# Side-chain swaps in a minibinder against a HEAT repeat protein

The surface covered by this binder is mostly helical, with exposed aromatic rings set among lysines and arginines. It belongs to a HEAT repeat domain-containing protein from Gammaproteobacteria.

Target sequence, possibly one domain of the protein: MTLEQAIANWDGKSASDIKEIYQRHCGTDSFTASLIKSLAPGDLQIGASWLLKHYLENNNTLDSDQLSAIYQSLSALGHWQARLHILQCIPMMPIGKPETKTVEGFLRSCLADSNKFIRAWAYNGFFELAMQYPEYRPETRQFFDMALRDEAPSVKARIRNIMQSSAYQKAFED

Starting minibinder, 63 residues: RTILEYAAESKDNEETAKKLLAFFKRNGIDTSSVKGIDTVEGVWEQVMPLISSSEGELIEFED

Modelled complex:
């Protein structure tokens, strides 16, 4: 059974089943390439983005071509679970200079999402972008200020945690 | 539905945060270290490091 067939057969819920898919396929040479391809529009992207997040959480890395390909797939992420998984991957996925505009556009769209977890991690994503590319820091600060007035309690909580971090204070609070 | 779907789609209030914490506790997670239960994200982000984040989000939620 191919990785794509296994993901297609996953019910979207069973942790044991998708963990088995990971264990069976993560050692193959084509694993990450197949995951990136499975981020295309359609029903494979929820499982593929879960597997990608799991891969990175297990201290694996991606090369620059793979990172670029993932960031070029952002507009294809129609399912909110896939968007959330990728947003949560951004801290483990360095953003190349050519991808900054694509990532910025994705994050802006996620700030307007009806889902509070998507919005919270979109603010987190702007923080990560601004840490790598200081030109984004003024607007990120404005977004944080607005969110602390207007956002849901969970989004404010994430932003406050970011602002308490040493990295934020060193970069944003000269 | 999964616990991720419950947490993400439910109201962002203390009542939901308490239900979320109770869910993790009855699923065998040691929640004694969790401080503050006023937001859904606050509970979520304290529990996920106690387990595998990717696996934890898929635990089946039943009311």
């Amino acid at each position: 059974m191919t990785l794509e067939q296994a993901i297609a057969n996953w019910d979207g819920k069973s942790a044991s089943d998708i963990k088995e898919i990971y264990q069976r396929h993560c050692g193959t040479d084509s694993f990450t390439a197949s995951l990136i391809k499975s981020l295309a529009p359609g029903d494979l992207q929820i499982g593929a983005s879960w597997l990608l997040k799991h891969y990175l959480e297990n201290n694996n890395t991606l090369d620059s071509d793979q990172l670029s390909a993932i960031y070029q797939s952002l507009s294809a992420l129609g399912h909110w679970q896939a968007r959330l998984h990728i947003l949560q991957c951004i801290p483990m996925m360095p953003i190349g200079k050519p991808e900054t505009k694509t990532v910025e556009g994705f994050l802006r769209s996620c700030l307007a999402d009806s889902n509070k977890f998507i919005r919270a991690w979109a603010y987190n994503g702007f923080f990560e972008l601004a840490m790598q590319y200081p030109e984004y820091r003024p607007e990120t600060r404005q977004f944080f200020d607005m969110a602390l007035r207007d956002e849901a309690p969970s989004v404010k909580a994430r932003i406050r945690n970011i602002m308490q971090s040493s990295a934020y204070q060193k970069a944003f609070e000269d | 539905r999964t616990i991720l779907e419950y947490a993400a789609e439910s109201k962002d209030n203390e009542e939901t945060a308490k239900k979320l914490l109770a869910f993790f506790k009855r699923n065998g997670i040691d929640t004694s270290s969790v401080k503050g239960i006023d937001t859904v994200e606050g509970v979520w982000e304290q529990v996920m490091p106690l387990i595998s984040s990717s696996e934890g989000e898929l635990i089946e939620f039943e009311d």

In the starting model, the binder's first helix lies against target Trp80 and Phe117. The following loop and the third helix meet the region around target Ser154, and the binder's tail reaches target Trp50.

Every structure and outcome here reflects a computed view of the interface, and none is a laboratory measurement. Each trial modifies the incumbent, the best design so far, and is compared with it.

## Trial 1: Glu55Lys

Much weaker binding is computed for Glu55Lys. Glu55, in the binder's tail, packs against target Lys19 and forms a salt bridge with it. The variant cannot be placed reliably, so its contacts are unknown, but repulsion between the two lysines is a reasonable inference.

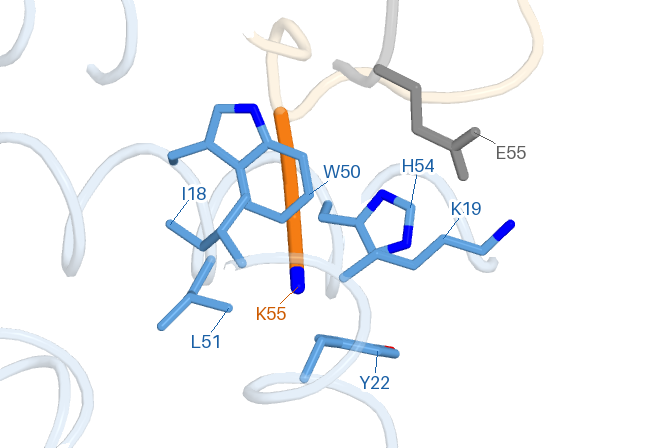
Glu55Lys laid onto the earlier pose near target Lys19 and His54, with the old side chain gray, the new one orange and target residues blue. Dashes in these pictures mark polar contacts in a single prediction; the text goes by what most predictions agree on, which may be fewer bonds.

## Trial 2: Glu5Leu

Glu5Leu is predicted to underperform the incumbent by a wide margin. On the binder's first helix, Glu5 only grazes target Trp80 and Gln81. The leucine variant adopts a different pose, in which it brushes target Phe117. Such faint contacts do not explain the loss.

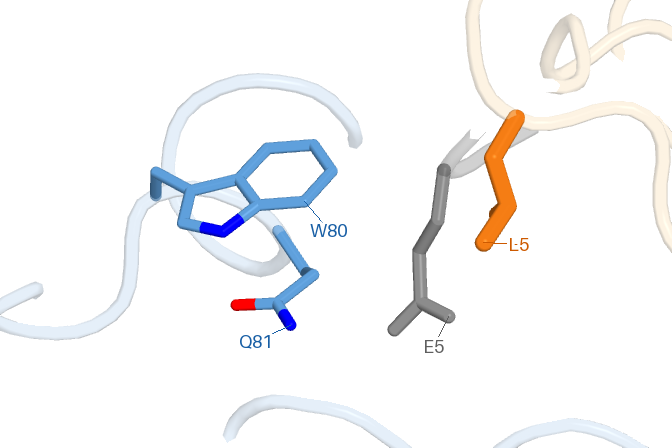
Glu5Leu beside target Trp80 and Gln81.

## Trial 3: Glu41Lys and Ser54Asp

If Glu41Lys and Ser54Asp are tested together, they should come out far behind the incumbent. Glu41, on the binder's third helix, forms a salt bridge with target Arg158 and a backbone hydrogen bond to Ser154. Binder Ser54 hydrogen-bonds to target Trp50, His54 and Glu57.

No dependable pose emerges. Each swap could bring like charges together, lysine near target Arg158 and aspartate near target Glu57, but their effects cannot be separated.

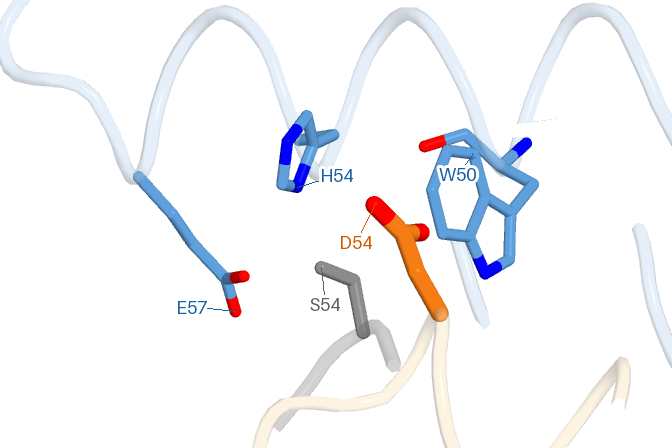
Ser54Asp laid onto the earlier pose, with target Trp50, His54 and Glu57.

## Trial 4: Glu55Asp

The modelled interaction suffers greatly with Glu55Asp. Aspartate is one methylene shorter, yet keeps both the packing and the salt bridge with target Lys19. Nearby, binder Ser53 switches its hydrogen bond from target Lys53 to target Glu57. This small rearrangement hardly accounts for the drop, but keeping a charge pair evidently does not make a swap safe.

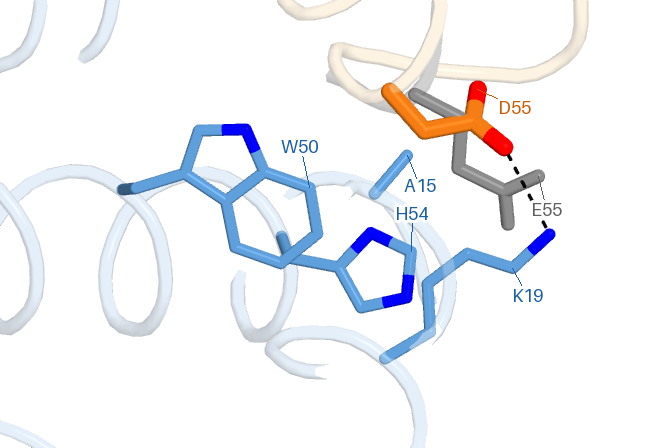
Glu55Asp with target Ala15, Lys19, Trp50 and His54.

## Trial 5: Leu4Tyr

Leu4Tyr leaves the binder's predicted hold much looser. Leu4, on the first helix, nestles against target Trp80, Leu84 and Phe117, whereas the tyrosine variant has no trustworthy placement. A larger ring with a polar hydroxyl probably fits this hydrophobic patch poorly.

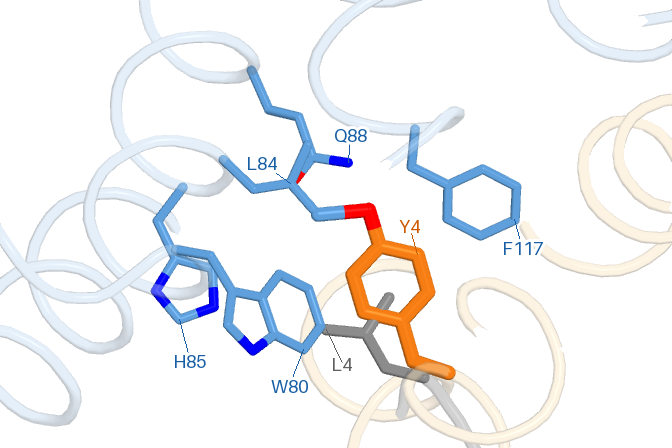
Leu4Tyr among target Trp80, Leu84, His85, Gln88 and Phe117.

## Trial 6: Glu57Asp

For Glu57Asp, the computation gives weaker binding. Glu57 in the binder's tail makes a salt bridge with target Lys53 and a hydrogen bond to target His85. Aspartate keeps only the bridge, suggesting that it is too short to serve both partners. Elsewhere, binder Glu45 stops packing against target Arg158.

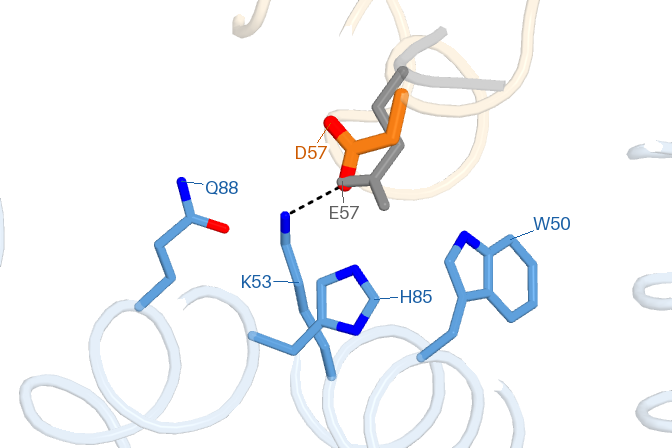
Glu57Asp with target Trp50, Lys53, His85 and Gln88.

## Trial 7: Glu45Gln

In predicted standing, Glu45Gln roughly matches the incumbent. Glu45, on the binder's third helix, lies against target Arg158 in a salt bridge, while neutral glutamine rests on target Asn161 instead. The bridge seems dispensable, or else the new contact offsets its loss. The swap is not kept.

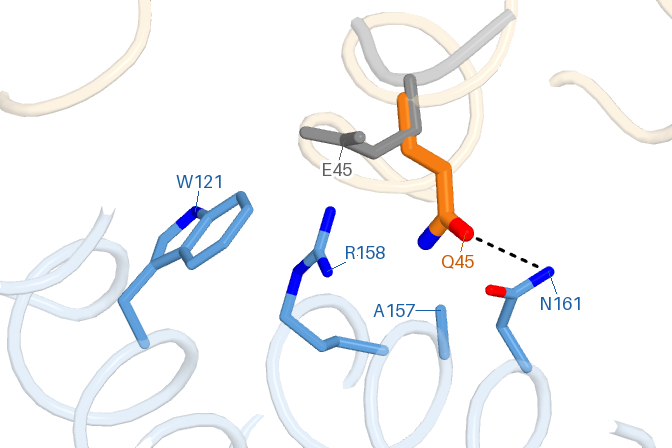
Glu45Gln near target Arg158 and Asn161.

## Trial 8: Asp12Asn

Put to the test, Asp12Asn is expected to trail the incumbent by a long way. Asp12, in the loop after the binder's first helix, touches target Lys116 and Pro153 and hydrogen-bonds to both the backbone and side chain of target Ser154. The variant's pose is uncertain. Asparagine is similar in size but trades a charged oxygen for a hydrogen-bond donor, so the carboxylate itself probably matters.

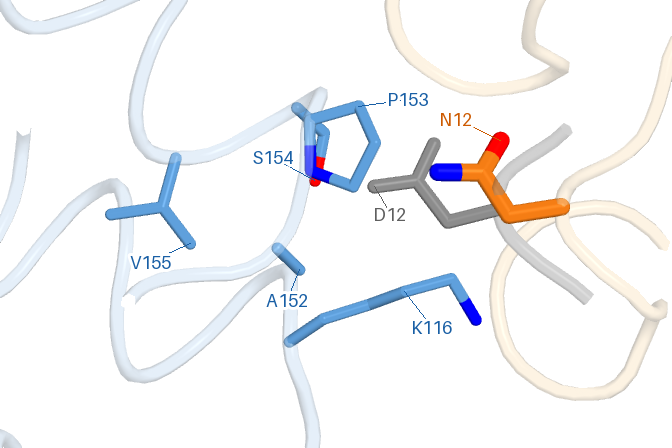
Asp12Asn with target Lys116, Pro153 and Ser154.

## Trial 9: Glu9Pro and Glu57Ser

With Glu9Pro and Glu57Ser, the predicted interaction deteriorates sharply. Binder Glu9 only skims target Trp80 and Lys116, but it sits in the first helix, which proline could distort. Serine at binder position 57 lacks the charge and reach with which glutamate engages target Lys53 and His85. No reliable pose results, and either swap could be responsible.

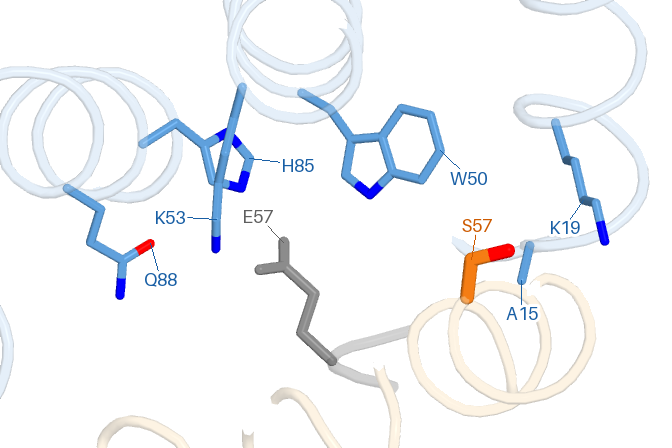
Glu57Ser laid onto the earlier pose, near target Trp50, Lys53 and His85.

## Trial 10: Asp12Ala and Glu57Asn

Asp12Ala and Glu57Asn together greatly loosen the modelled hold. Alanine cannot make the side-chain hydrogen bonds to target Ser154, and asparagine cannot form a salt bridge with target Lys53. The complex is too uncertain to show new contacts. The result agrees with the single swaps at these positions, though it isolates neither change.

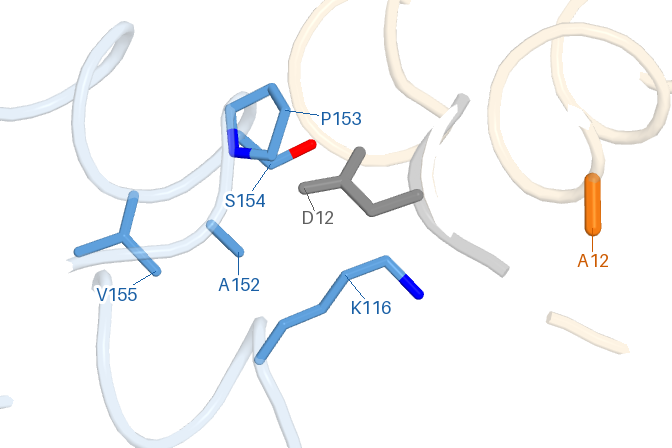
Asp12Ala laid onto the earlier pose, beside target Lys116, Pro153 and Ser154.

## Trial 11: Thr39Glu

Much tighter binding is computed for Thr39Glu, which becomes the incumbent. Thr39, in the loop just before the binder's third helix, rests on target Pro153, while the glutamate has no lasting target contact.

The gains appear next door. Binder Val40 now meets Pro153, and binder Glu41 packs against target Lys156 and forms a salt bridge with Arg160. In exchange, Val40 leaves target Lys116 and Phe117, and binder Ala8 loses its backbone hydrogen bond to Lys116. The benefit is probably indirect: the helix may seat better, and added negative charge may suit this basic surface.

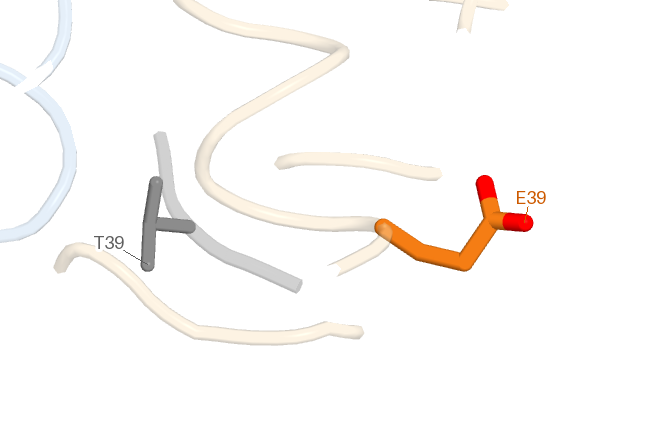
Thr39Glu with the old binder laid onto the new pose and no target residue close enough to draw.

## Trial 12: Ile37Gln and Ser53Asn

The pair Ile37Gln and Ser53Asn is predicted to fall far short of the new incumbent. Binder loop position 37 has no stable target contact before or after. Binder Ser53 lightly touches target Lys53 and Glu57, while asparagine finds no steady partner.

The pose shifts, separating binder Ala8 from target Trp80 and binder Trp44 from target Phe117, and breaking the bridge from binder Glu41 to target Arg160. Losing isoleucine might disturb the binder's own packing, but this trial alone cannot assign the cause.

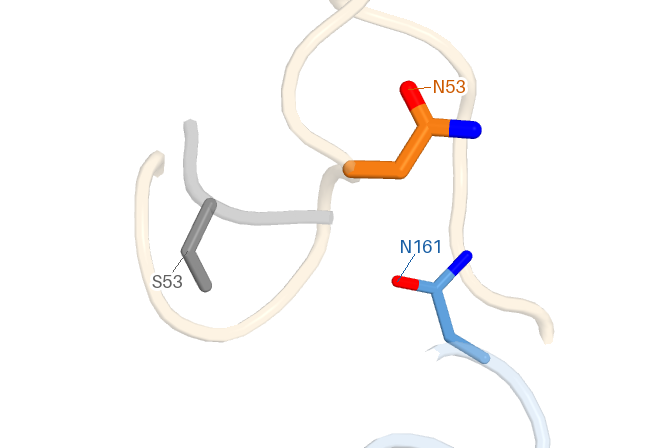
Ser53Asn with the old binder laid onto the new pose and target Asn161 drawn.

## Trial 13: Ser54Asn

If tested, Ser54Asn should finish behind the incumbent. In the binder's tail, Ser54 hydrogen-bonds to target His54 and Glu57, and through its backbone to target Trp50 and Glu57. Asparagine directs its hydrogen bonds to Trp50 alone, and packing is lost elsewhere, including that of binder Trp44 on target Phe117. The small hydroxyl seems better matched to this cluster than a longer amide.

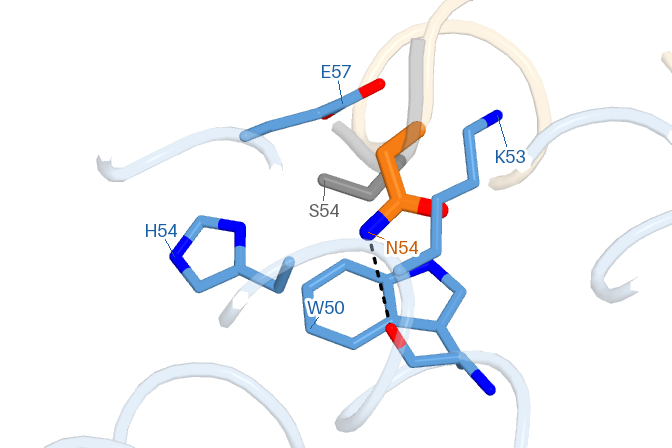
Ser54Asn among target Trp50, Lys53, His54 and Glu57.

## Trial 14: Gly28Asn and Pro49Lys

The modelled interaction benefits from Gly28Asn with Pro49Lys, and both join Thr39Glu in the incumbent. Neither binder position, 28 in a loop or 49 in the third helix, contacts the target consistently before or after. However, binder Ile51 gains backbone hydrogen bonds to target Lys53 and Gln88, while binder Glu45 leaves target Ala157. Removing proline may let the helix end settle differently, although the credit belongs to the pair.

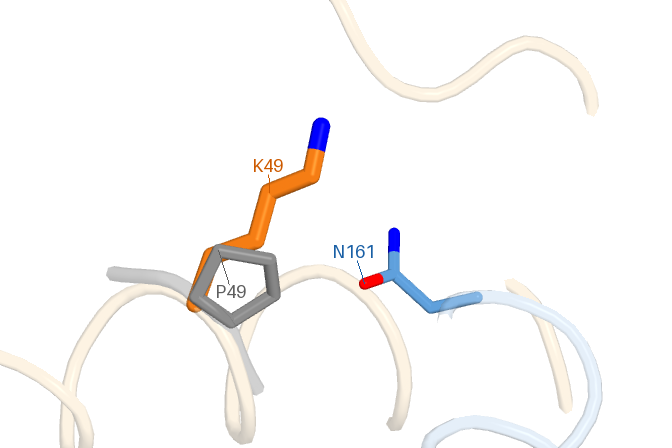
Pro49Lys near target Asn161.

## Trial 15: Ser53Asn

Ser53Asn alone leaves the predicted hold about as it was, and is not carried forward. Either side chain at this tail position makes only glancing contact with target Lys53 and Glu57. This points toward Ile37Gln as the problem in trial 12, with the caution that the incumbent has since changed.

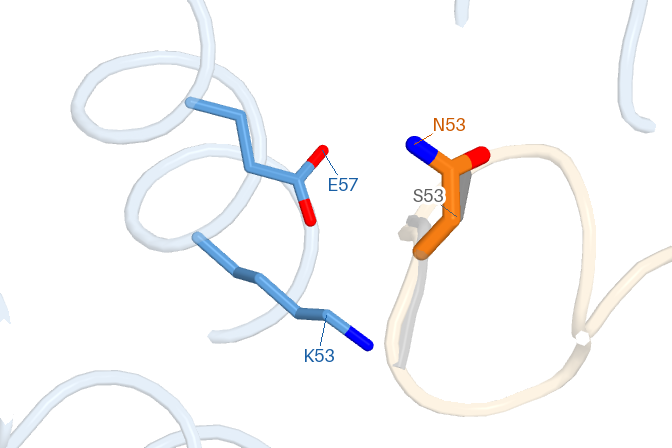
Ser53Asn beside target Lys53 and Glu57.

## Trial 16: Glu55Ala

Computed binding is essentially unaltered by Glu55Ala, so the incumbent stays. Binder Glu55 packs against target Lys19 and His54 and forms a salt bridge with the lysine, whereas alanine scarcely reaches target Lys19 and Trp50.

The bridge therefore looks unnecessary in this design. The losses with lysine and aspartate may reflect what those side chains introduce, or a greater sensitivity of the starting design.

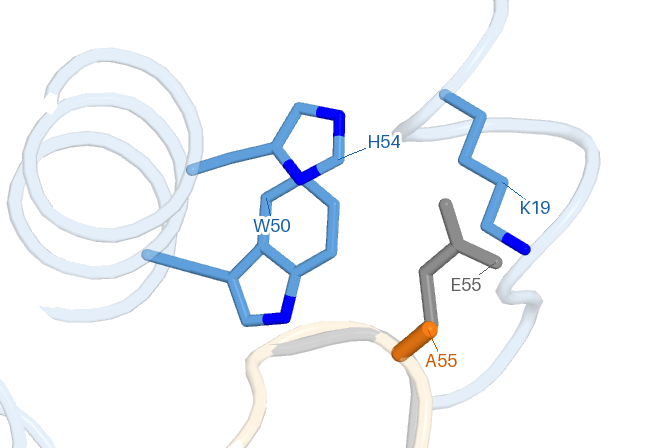
Glu55Ala with target Lys19, Trp50 and His54.

## Trial 17: Glu57Asp

Set against the current incumbent, Glu57Asp is predicted to underperform. The binder's aspartate keeps the salt bridge with target Lys53 and gains a hydrogen bond to target Trp50, but loses the hydrogen bond to target His85 and the packing against both rings. Binder Glu41 also parts from target Ala157. As in trial 6, glutamate's extra reach appears to matter.

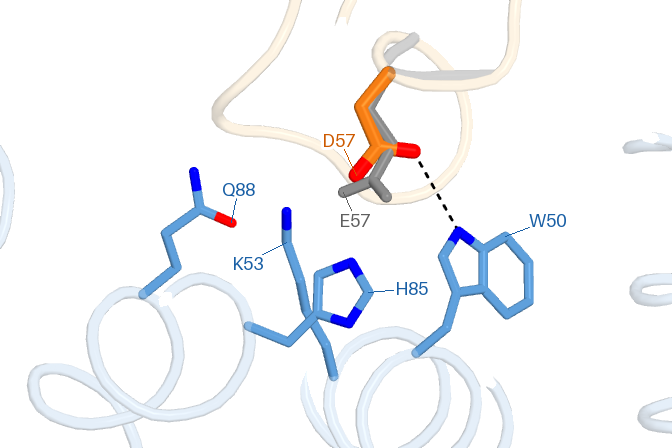
Glu57Asp among target Trp50, Lys53, His85 and Gln88.

## The best design and what the target wants

The best design overall carries Gly28Asn, Thr39Glu and Pro49Lys. It is predicted to bind far better than the start, and its interface is modelled with confidence.

Final sequence: RTILEYAAESKDNEETAKKLLAFFKRNNIDTSSVKGIDEVEGVWEQVMKLISSSEGELIEFED

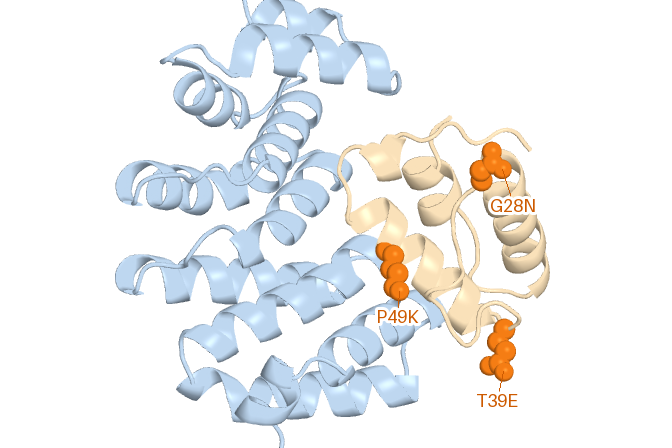
The whole final complex, with the target pale blue, the binder pale orange and side chains that differ from the start as orange spheres.

The predictions favor hydrophobic cover for the target's aromatic rings. At binder position 4, leucine is much preferred to tyrosine against target Trp80, Leu84 and Phe117. Binder Trp44, Met48 and Ile51 also cover Phe117, and binder Leu58 lies on target Trp10 and Trp50, although no trial varies these residues.

Among polar contacts, they favor aspartate at binder position 12 for target Lys116 and Ser154, serine at 54 for target His54 and Glu57, and glutamate at 57 to span target Lys53 and His85. Binder Glu41 pairs with target Arg160, though it is never swapped alone. Away from direct contact, they favor glutamate at 39 and the combination of Asn28 and Lys49. Binder positions 45, 53 and 55 tolerate glutamine, asparagine and alanine respectively as single swaps.

The predictions argue against placing like charges face to face, putting leucine at binder position 5, neutralizing Asp12, enlarging Ser54, and shortening the binder's Glu55 or Glu57 to aspartate. On this surface, a side chain's length and shape appear to count alongside its charge.